# Tuning a nanobody against the RecR Toprim domain

The target is the Toprim domain of recombination protein RecR from Desulfosudis oleivorans.

Target sequence: SLLCVVEGPTEVMAIEKTAAFKGVYHVLHGVLSPMDGIGPDDIRIRELVDRVKKGIVKEIVLATDTRVEGEATAAYLVEVLKPFPVTVTRIASGMP

Starting nanobody, numbered sequentially: EVQLVESGGGLVKPGGSLRLSCAASGFTVSDSTMAWFRQAPGKEREFVSKINDGGITYYADSVKGRFTISRDNAKNSLYLQMNSLRAEDTAVYYCARIIRPDYGPTHIWGQGTLVTVSS

In silico complex, binder last:
């Protein structure tokens, strides 16, 4: 019921190394990037929404990077997830 | 083999119009997200316009209302109609295909066509 949203598979590996996270992952395979012409259709956002529609997910942690693109992606996801009965929390993907 | 070949660039006066073409081979344009980018001398390449596989179009703020992206499925081609051209539109224009491999969105680029807007 706990889902962590990350930008790429490398972030899954990094979080798993901490041995502290007990949920499952959704990998976006990218971030929103207006400069590169990368919008919501170009990364795995629809797949995330479809997964949430099933009603099994109760908590979502947004763990995209704190750079501009990662924050923009998190902000967009907060909006698209708003209609669903899930708790959404924003954290930075871990880098020392 | 995937190829994108741009044409239609040239010299045009401010206020003029120009239509760029991009002939695609090795894939189907209508099944793809296709885009135009441009790069002016000394500047970073910037997004101009995109049409996704569902036909939805997107434009950079700087070109909205002046540029129109379209495609012709029979010719497997992408177009950019550029109206009300300005000196700041001078750039090499690139056709691109955006694909979604597992490592994230990737651009496949054409060679570019030069557009010069000058009095």
């Amino acid at each position: 019921s706990l889902l962590c949203v990350v930008e790429g598979p490398t972030e899954v590996m990094a979080i798993e190394k901490t041995a502290a996270f007990k949920g499952v992952y959704h990998v976006l395979h990218g971030v929103l990037s207006p400069m590169d012409g990368i919008g919501p259709d170009d990364i795995r956002i629809r797949e995330l929404v479809d997964r949430v529609k099933k009603g099994i997910v109760k908590e979502i942690v947004l763990a995209t990077d704190t750079r501009v693109e990662g924050e923009a992606t998190a902000a967009y996801l907060v909006e698209v997830l708003k209609p669903f009965p899930v708790t959404v929390t924003r954290i930075a993907s871990g880098m020392p | 083999e995937v190829q994108l070949v741009e044409s239609g660039g040239g010299l045009v006066k401010p206020g003029g119009s120009l239509r760029l073409s991009c002939a695609a081979s090795g894939f189907t344009v209508s099944d793809s997200t296709m885009a135009w980018f441009r790069q002016a001398p000394g500047k970073e390449r910037e997004f101009v316009s995109k049409i996704n596989d569902g036909g939805i179009t997107y434009y950079a703020d700087s070109v909205k209302g002046r540029f129109t992206i379209s495609r012709d499925n029979a010719k497997n081609s992408l177009y950019l109609q550029m109206n009300s051209l300005r000196a700041e539109d001078t750039a090499v224009y690139y056709c691109a295909r955006i694909i979604r491999p597992d490592y994230g969105p990737t651009h496949i680029w054409g060679q570019g066509t030069l557009v010069t807007v000058s009095s």

Every structure and outcome here is a computed prediction, with nothing measured in a lab.

## CDR3 and the patch around target Ile38

Problem: The binder's CDR3 rests Ile98 against target Ile38, while its Gly104 grazes target His29. What does p.Ile98Val + p.Gly104Glu do?

Solution: The pair is predicted to bind far more weakly, with no reliable pose. A shorter side chain at 98 or crowding at 104 could be responsible. The starting design remains the template, meaning the best design so far.

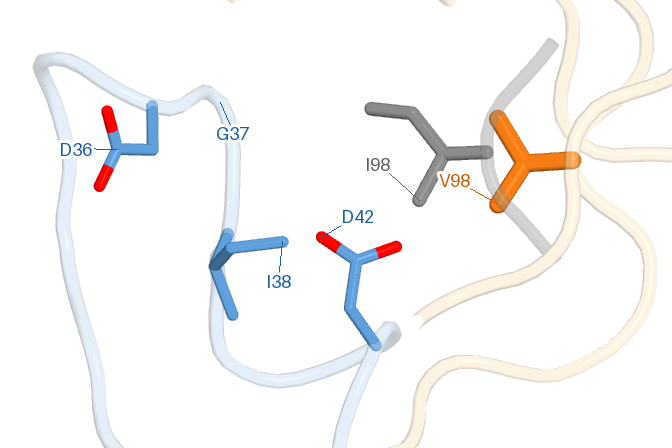
The p.Ile98Val site, with the old side chain gray, the new one orange, and target Asp36, Gly37, Ile38 and Asp42 blue. These views use one predicted model apiece and draw its polar contacts as dashes; the description keeps to bonds found in a majority of the models.

Problem: Thr33 in CDR1 brushes target Asp42, and Pro105 in CDR3 nestles against target Ile38, Asp42 and Ile43. How does p.Thr33His + p.Pro105Asn fare?

Solution: It is far inferior by the score and cannot be placed confidently. Lost proline packing is a plausible cause, though either mutation may contribute.

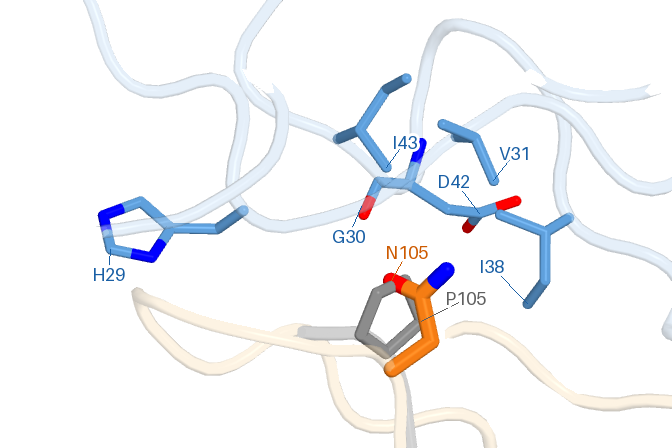
The p.Pro105Asn mutation, overlaid on the template's pose near target Ile38, Asp42 and Ile43.

Problem: His107 in CDR3 hydrogen-bonds to the backbone of target Asp36 and leans on both that residue and target Ile38. What follows from p.His107Lys?

Solution: The swap is predicted to be harmless, but brings no gain and is not kept. Lysine preserves the hydrogen bond, perhaps the part that matters, without the packing. Binder Ile98 loses target Ile38, while binder Arg100 gains a backbone hydrogen bond to target Arg44.

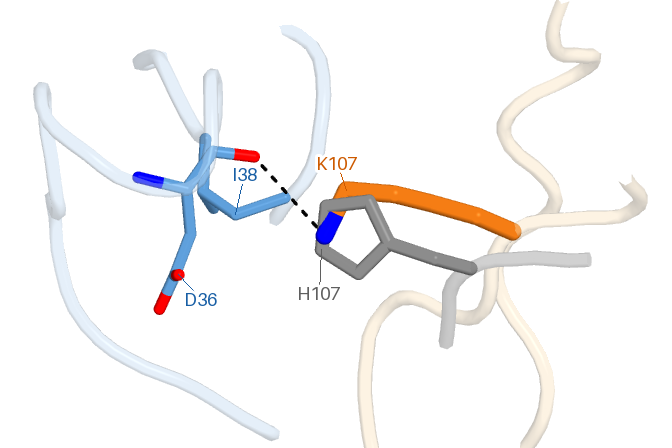
The p.His107Lys mutation beside target Asp36 and Ile38.

Problem: What happens when p.Pro105His alone replaces the binder ring lying against target Ile38, Asp42 and Ile43?

Solution: This is expected to reduce affinity, and no dependable pose emerges. Histidine probably cannot reproduce proline's compact shape or its restraint on the backbone.

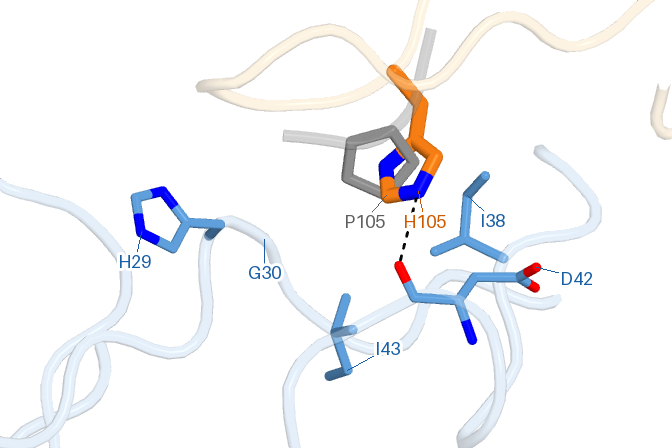
The p.Pro105His mutation with target Ile38, Asp42 and Ile43.

## The CDR3 stretch near target His29

Problem: Binder Pro101 has no consistent contact with the target. Does p.Pro101Glu matter?

Solution: It is predicted to be helpful and enters the template. Glutamate only skims target His29, but Lys50 in CDR2 gains a salt bridge to target Asp41. The benefit may be indirect, with proline's removal letting the loop settle differently.

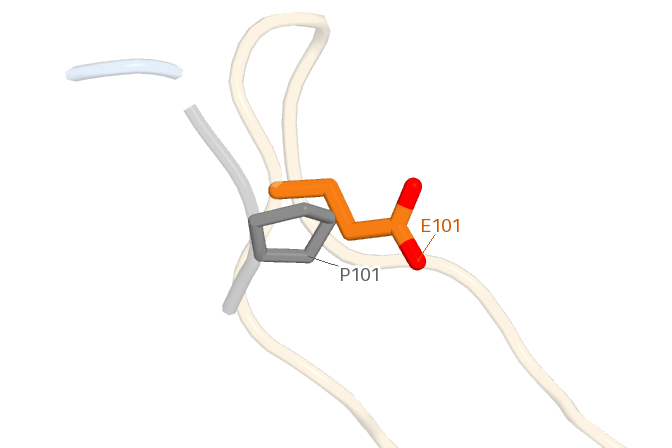
A close-up of p.Pro101Glu in the binder.

Problem: Binder Glu101 now skims target His29, and binder His107 bonds to the backbone of target Asp36. What comes of p.Glu101Arg + p.His107Lys?

Solution: Predicted affinity is about unchanged, so the template stays. Both contacts persist, although binder Ile98 again loses target Ile38. Tolerance of this charge reversal suggests that position 101 does not need an acid.

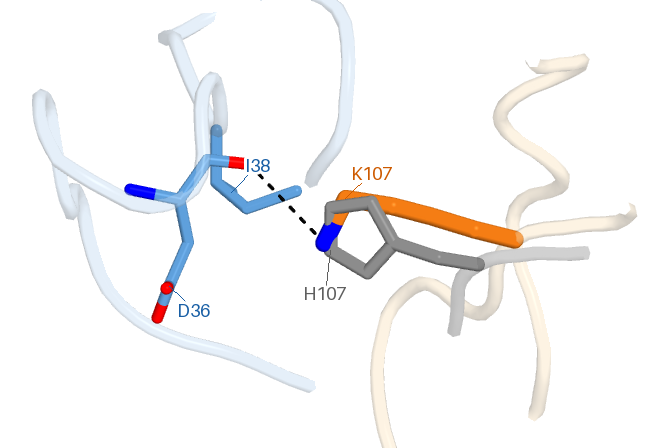
The p.His107Lys site with target Asp36 and Ile38.

Problem: Binder Arg100 forms a salt bridge with target Glu47, lies against target Asp42 and bonds to the backbone of target Ile43, close to the like-charged target Arg44. Binder Thr33 brushes target Asp42. How does p.Thr33Ile + p.Arg100Glu compare?

Solution: Much weaker binding is predicted, with no trustworthy pose. Glutamate might suit target Arg44, but it would give up the salt bridge and face two acids. The share due to position 33 is unknown.

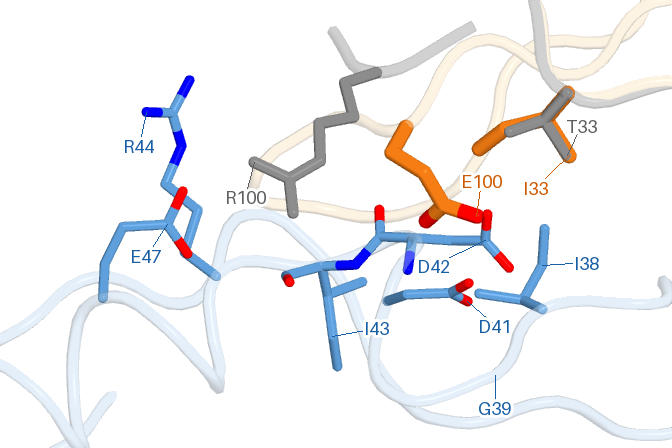
The p.Thr33Ile + p.Arg100Glu variant, overlaid on the template's pose near target Asp42, Ile43, Arg44 and Glu47.

Problem: Binder Gly104 lightly contacts target His29 and Gly30, while binder His107 bonds to the backbone of target Asp36. What is the effect of p.Gly104Leu + p.His107Tyr?

Solution: The combination is predicted to be very harmful, and its placement is uncertain. Leucine may crowd the loop, or tyrosine may be too long to keep the hydrogen bond.

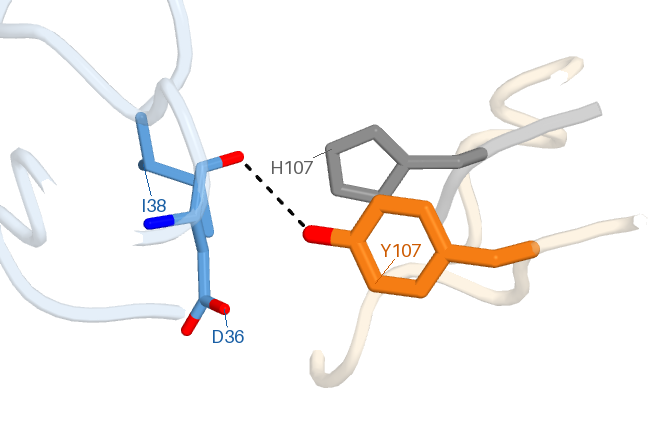
The p.His107Tyr mutation next to target Asp36 and Ile38.

Problem: Binder Asp102 makes a backbone hydrogen bond to target His29, and binder Thr33 just reaches target Asp42. Where does p.Thr33Ala + p.Asp102Tyr land?

Solution: It is superior by the score and becomes the template. Tyrosine keeps the bond and adds packing against target Pro9 and His29, while alanine's contact stays marginal. Binder Ile98 gains target Asp42, and binder Lys50 loses its bridge to target Asp41. An aromatic ring meeting two target rings could explain the gain, but neither mutation is tested alone.

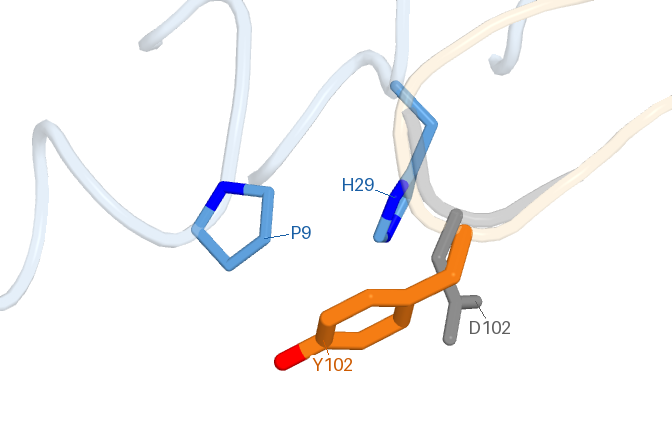
The p.Asp102Tyr mutation with target Pro9 and His29.

## The loops around target Asp36 to Glu47

Problem: Binder Ile98 now sits against target Asp42, and binder His107 both touches target Asp36 and bonds to its backbone. What does p.Ile98Tyr + p.His107Lys bring?

Solution: It is expected to reduce affinity sharply. Tyrosine bonds to the backbones of target Asp36 and Gly37 and rests on the latter, and lysine keeps histidine's contacts. However, binder Arg100 loses its bond to target Ile43. Since lysine is tolerated in earlier trials, the bulky tyrosine is the likelier cause.

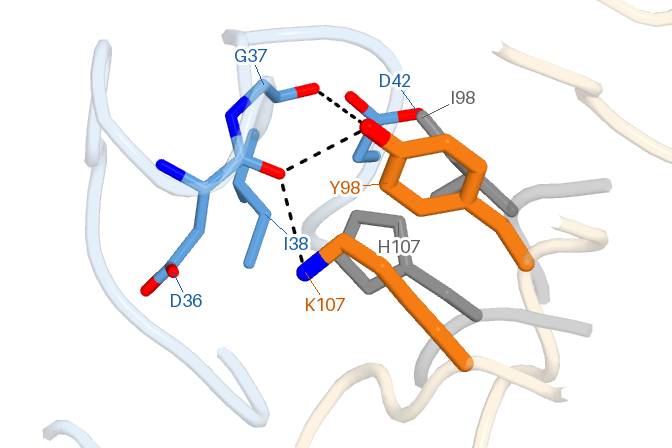
The p.Ile98Tyr + p.His107Lys pair among target Asp36, Gly37, Ile38 and Asp42.

Problem: Binder Pro105 still contacts target Ile38, Asp42 and Ile43. How does the nonpolar swap p.Pro105Leu turn out?

Solution: By the score it is far inferior, and it lacks a convincing pose. Hydrophobicity alone seems insufficient here, which points to proline's geometry.

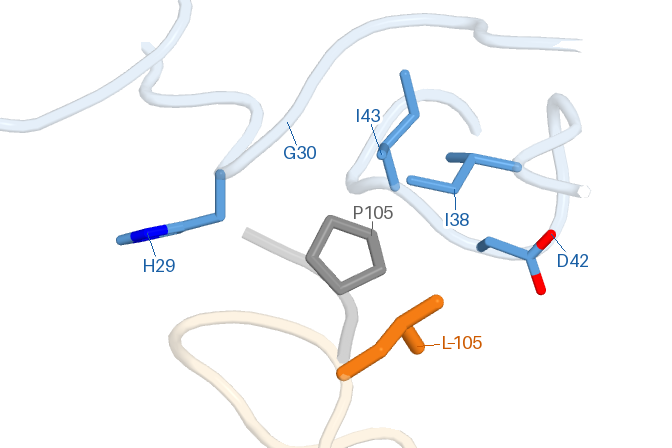
The p.Pro105Leu mutation near target Ile38, Asp42 and Ile43.

Problem: Tyr58 in CDR2 hydrogen-bonds to target Asp41. Binder Arg100 bonds to the backbones of target Asp41 and Ile43 and pairs with target Glu47. What about p.Tyr58Asp + p.Arg100Tyr?

Solution: This variant is predicted to bind much more weakly, and its pose is unresolved. Adding an acid and removing a positive charge probably both clash with the needs of this acidic surface.

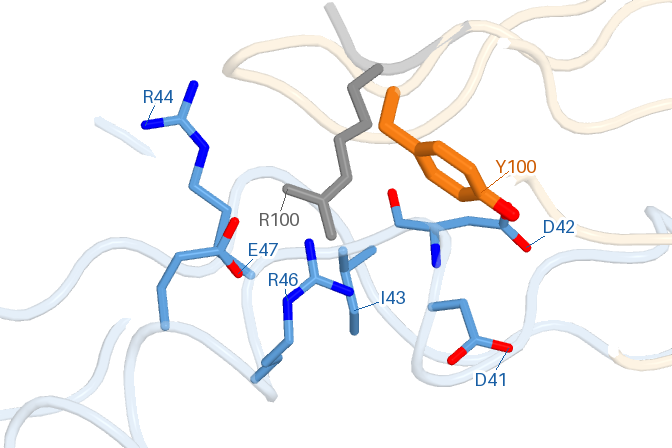
The p.Arg100Tyr mutation, overlaid on the template's pose near target Asp41, Ile43, Arg44 and Glu47.

Problem: Binder Ala33 grazes target Asp42, while binder His107 holds target Asp36 through packing and a hydrogen bond. What results from p.Ala33Lys + p.His107Arg?

Solution: A large loss of affinity is expected, with no reliable pose to explain it. Positive charge near acids is apparently not enough, perhaps because one or both long side chains do not fit.

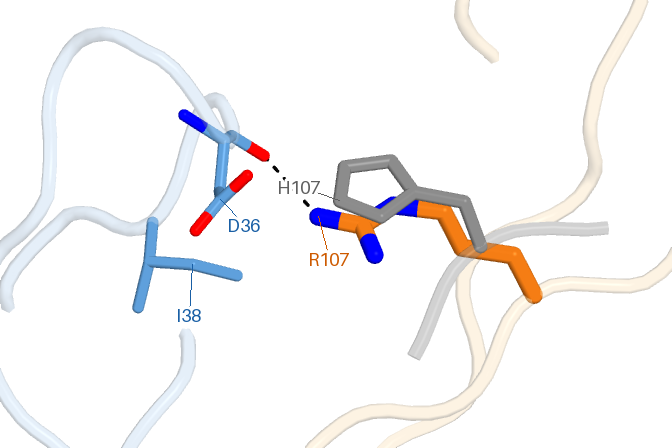
The p.His107Arg mutation alongside target Asp36 and Ile38.

Problem: Binder Glu101 scarcely meets target His29, whereas binder Pro105 fits against target Ile38, Asp42 and Ile43. How does p.Glu101Leu + p.Pro105Val perform?

Solution: It is predicted to be strongly harmful and gives no clear pose. Given the other results at both positions, losing Pro105 is the more probable cause.

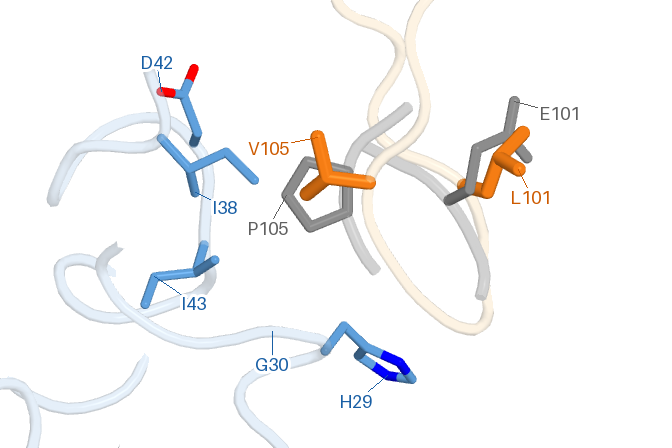
The p.Glu101Leu + p.Pro105Val pair with target His29, Ile38, Asp42 and Ile43.

## The contacts at target His29 and Asp41

Problem: Binder Gly104 brushes target His29 and Gly30. What does adding a methyl group through p.Gly104Ala do?

Solution: The mutation is expected to reduce affinity greatly. Alanine still grazes target His29, and losing the faint contact with target Gly30 hardly explains the drop. The loop may need a backbone shape or a tight fit that only glycine allows.

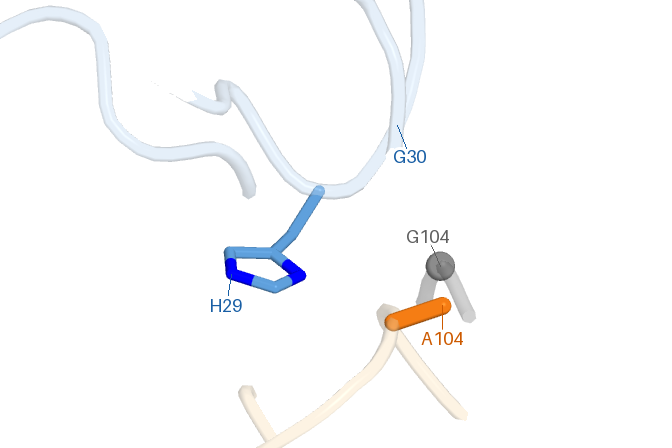
The p.Gly104Ala mutation beside target His29 and Gly30.

Problem: Binder Tyr58 hydrogen-bonds to target Asp41, and binder Glu101 skims target His29. What is the result of p.Tyr58Val + p.Glu101Gly?

Solution: The variant is predicted to bind more tightly and becomes the template. Valine makes no lasting target contact, and glycine only brushes target His29, so the contacts do not explain the gain. Extra freedom in CDR3 is one possibility, but the two effects cannot be separated.

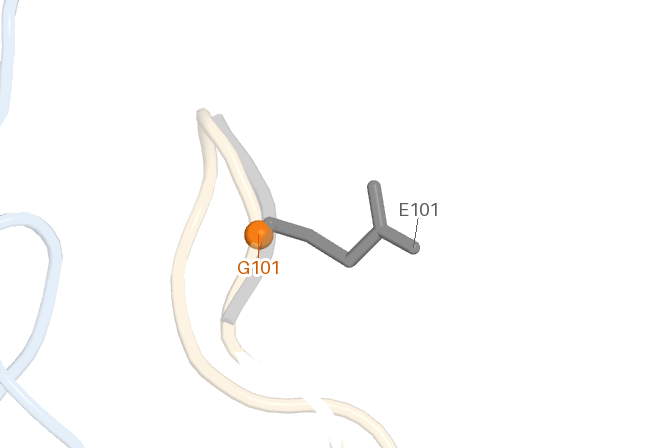
A close-up of p.Glu101Gly in the binder.

## The whole interface

The best design overall carries p.Thr33Ala + p.Tyr58Val + p.Pro101Gly + p.Asp102Tyr and is far superior to the start by the score, with a confidently predicted interface.

Final sequence: EVQLVESGGGLVKPGGSLRLSCAASGFTVSDSAMAWFRQAPGKEREFVSKINDGGITVYADSVKGRFTISRDNAKNSLYLQMNSLRAEDTAVYYCARIIRGYYGPTHIWGQGTLVTVSS

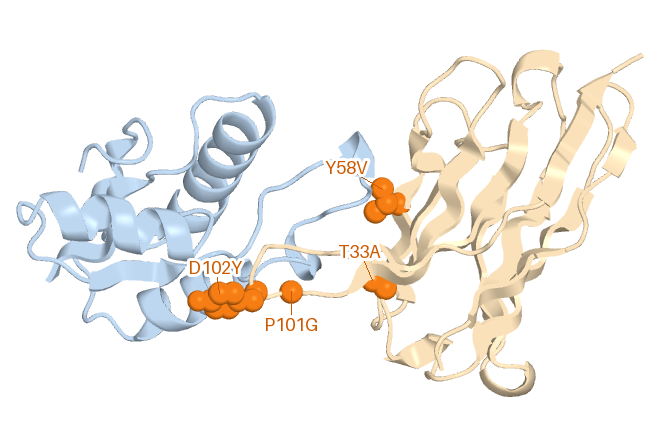
The final complex, with the target pale blue, the binder pale orange and the side chains that differ from the start as orange spheres.

The predictions favor a binder that meets the target's acids with well-placed positive charges: binder Lys50 at target Asp41 and Asp42, and binder Arg100 at target Glu47. Binder Asn52 adds a hydrogen bond to target Asp41, and framework Phe37 and Phe47 cover target Asp36 and Gly37. Of these binder residues, only Arg100 is varied in the trials.

In CDR3, they favor Ile98 and Pro105 for compact packing, glycine at 104, and histidine or lysine at 107 to bond to the backbone of target Asp36. Tyrosine at 102, tested together with alanine at 33, extends the interface to target Pro9. Binder position 101 accepts several alternatives to proline, and the hydrogen bond from position 58 appears dispensable.

They argue against replacing binder Gly104 or Pro105. Less directly, from paired mutations, they also discourage removing Arg100, changing Ile98 or enlarging the side chain at position 33.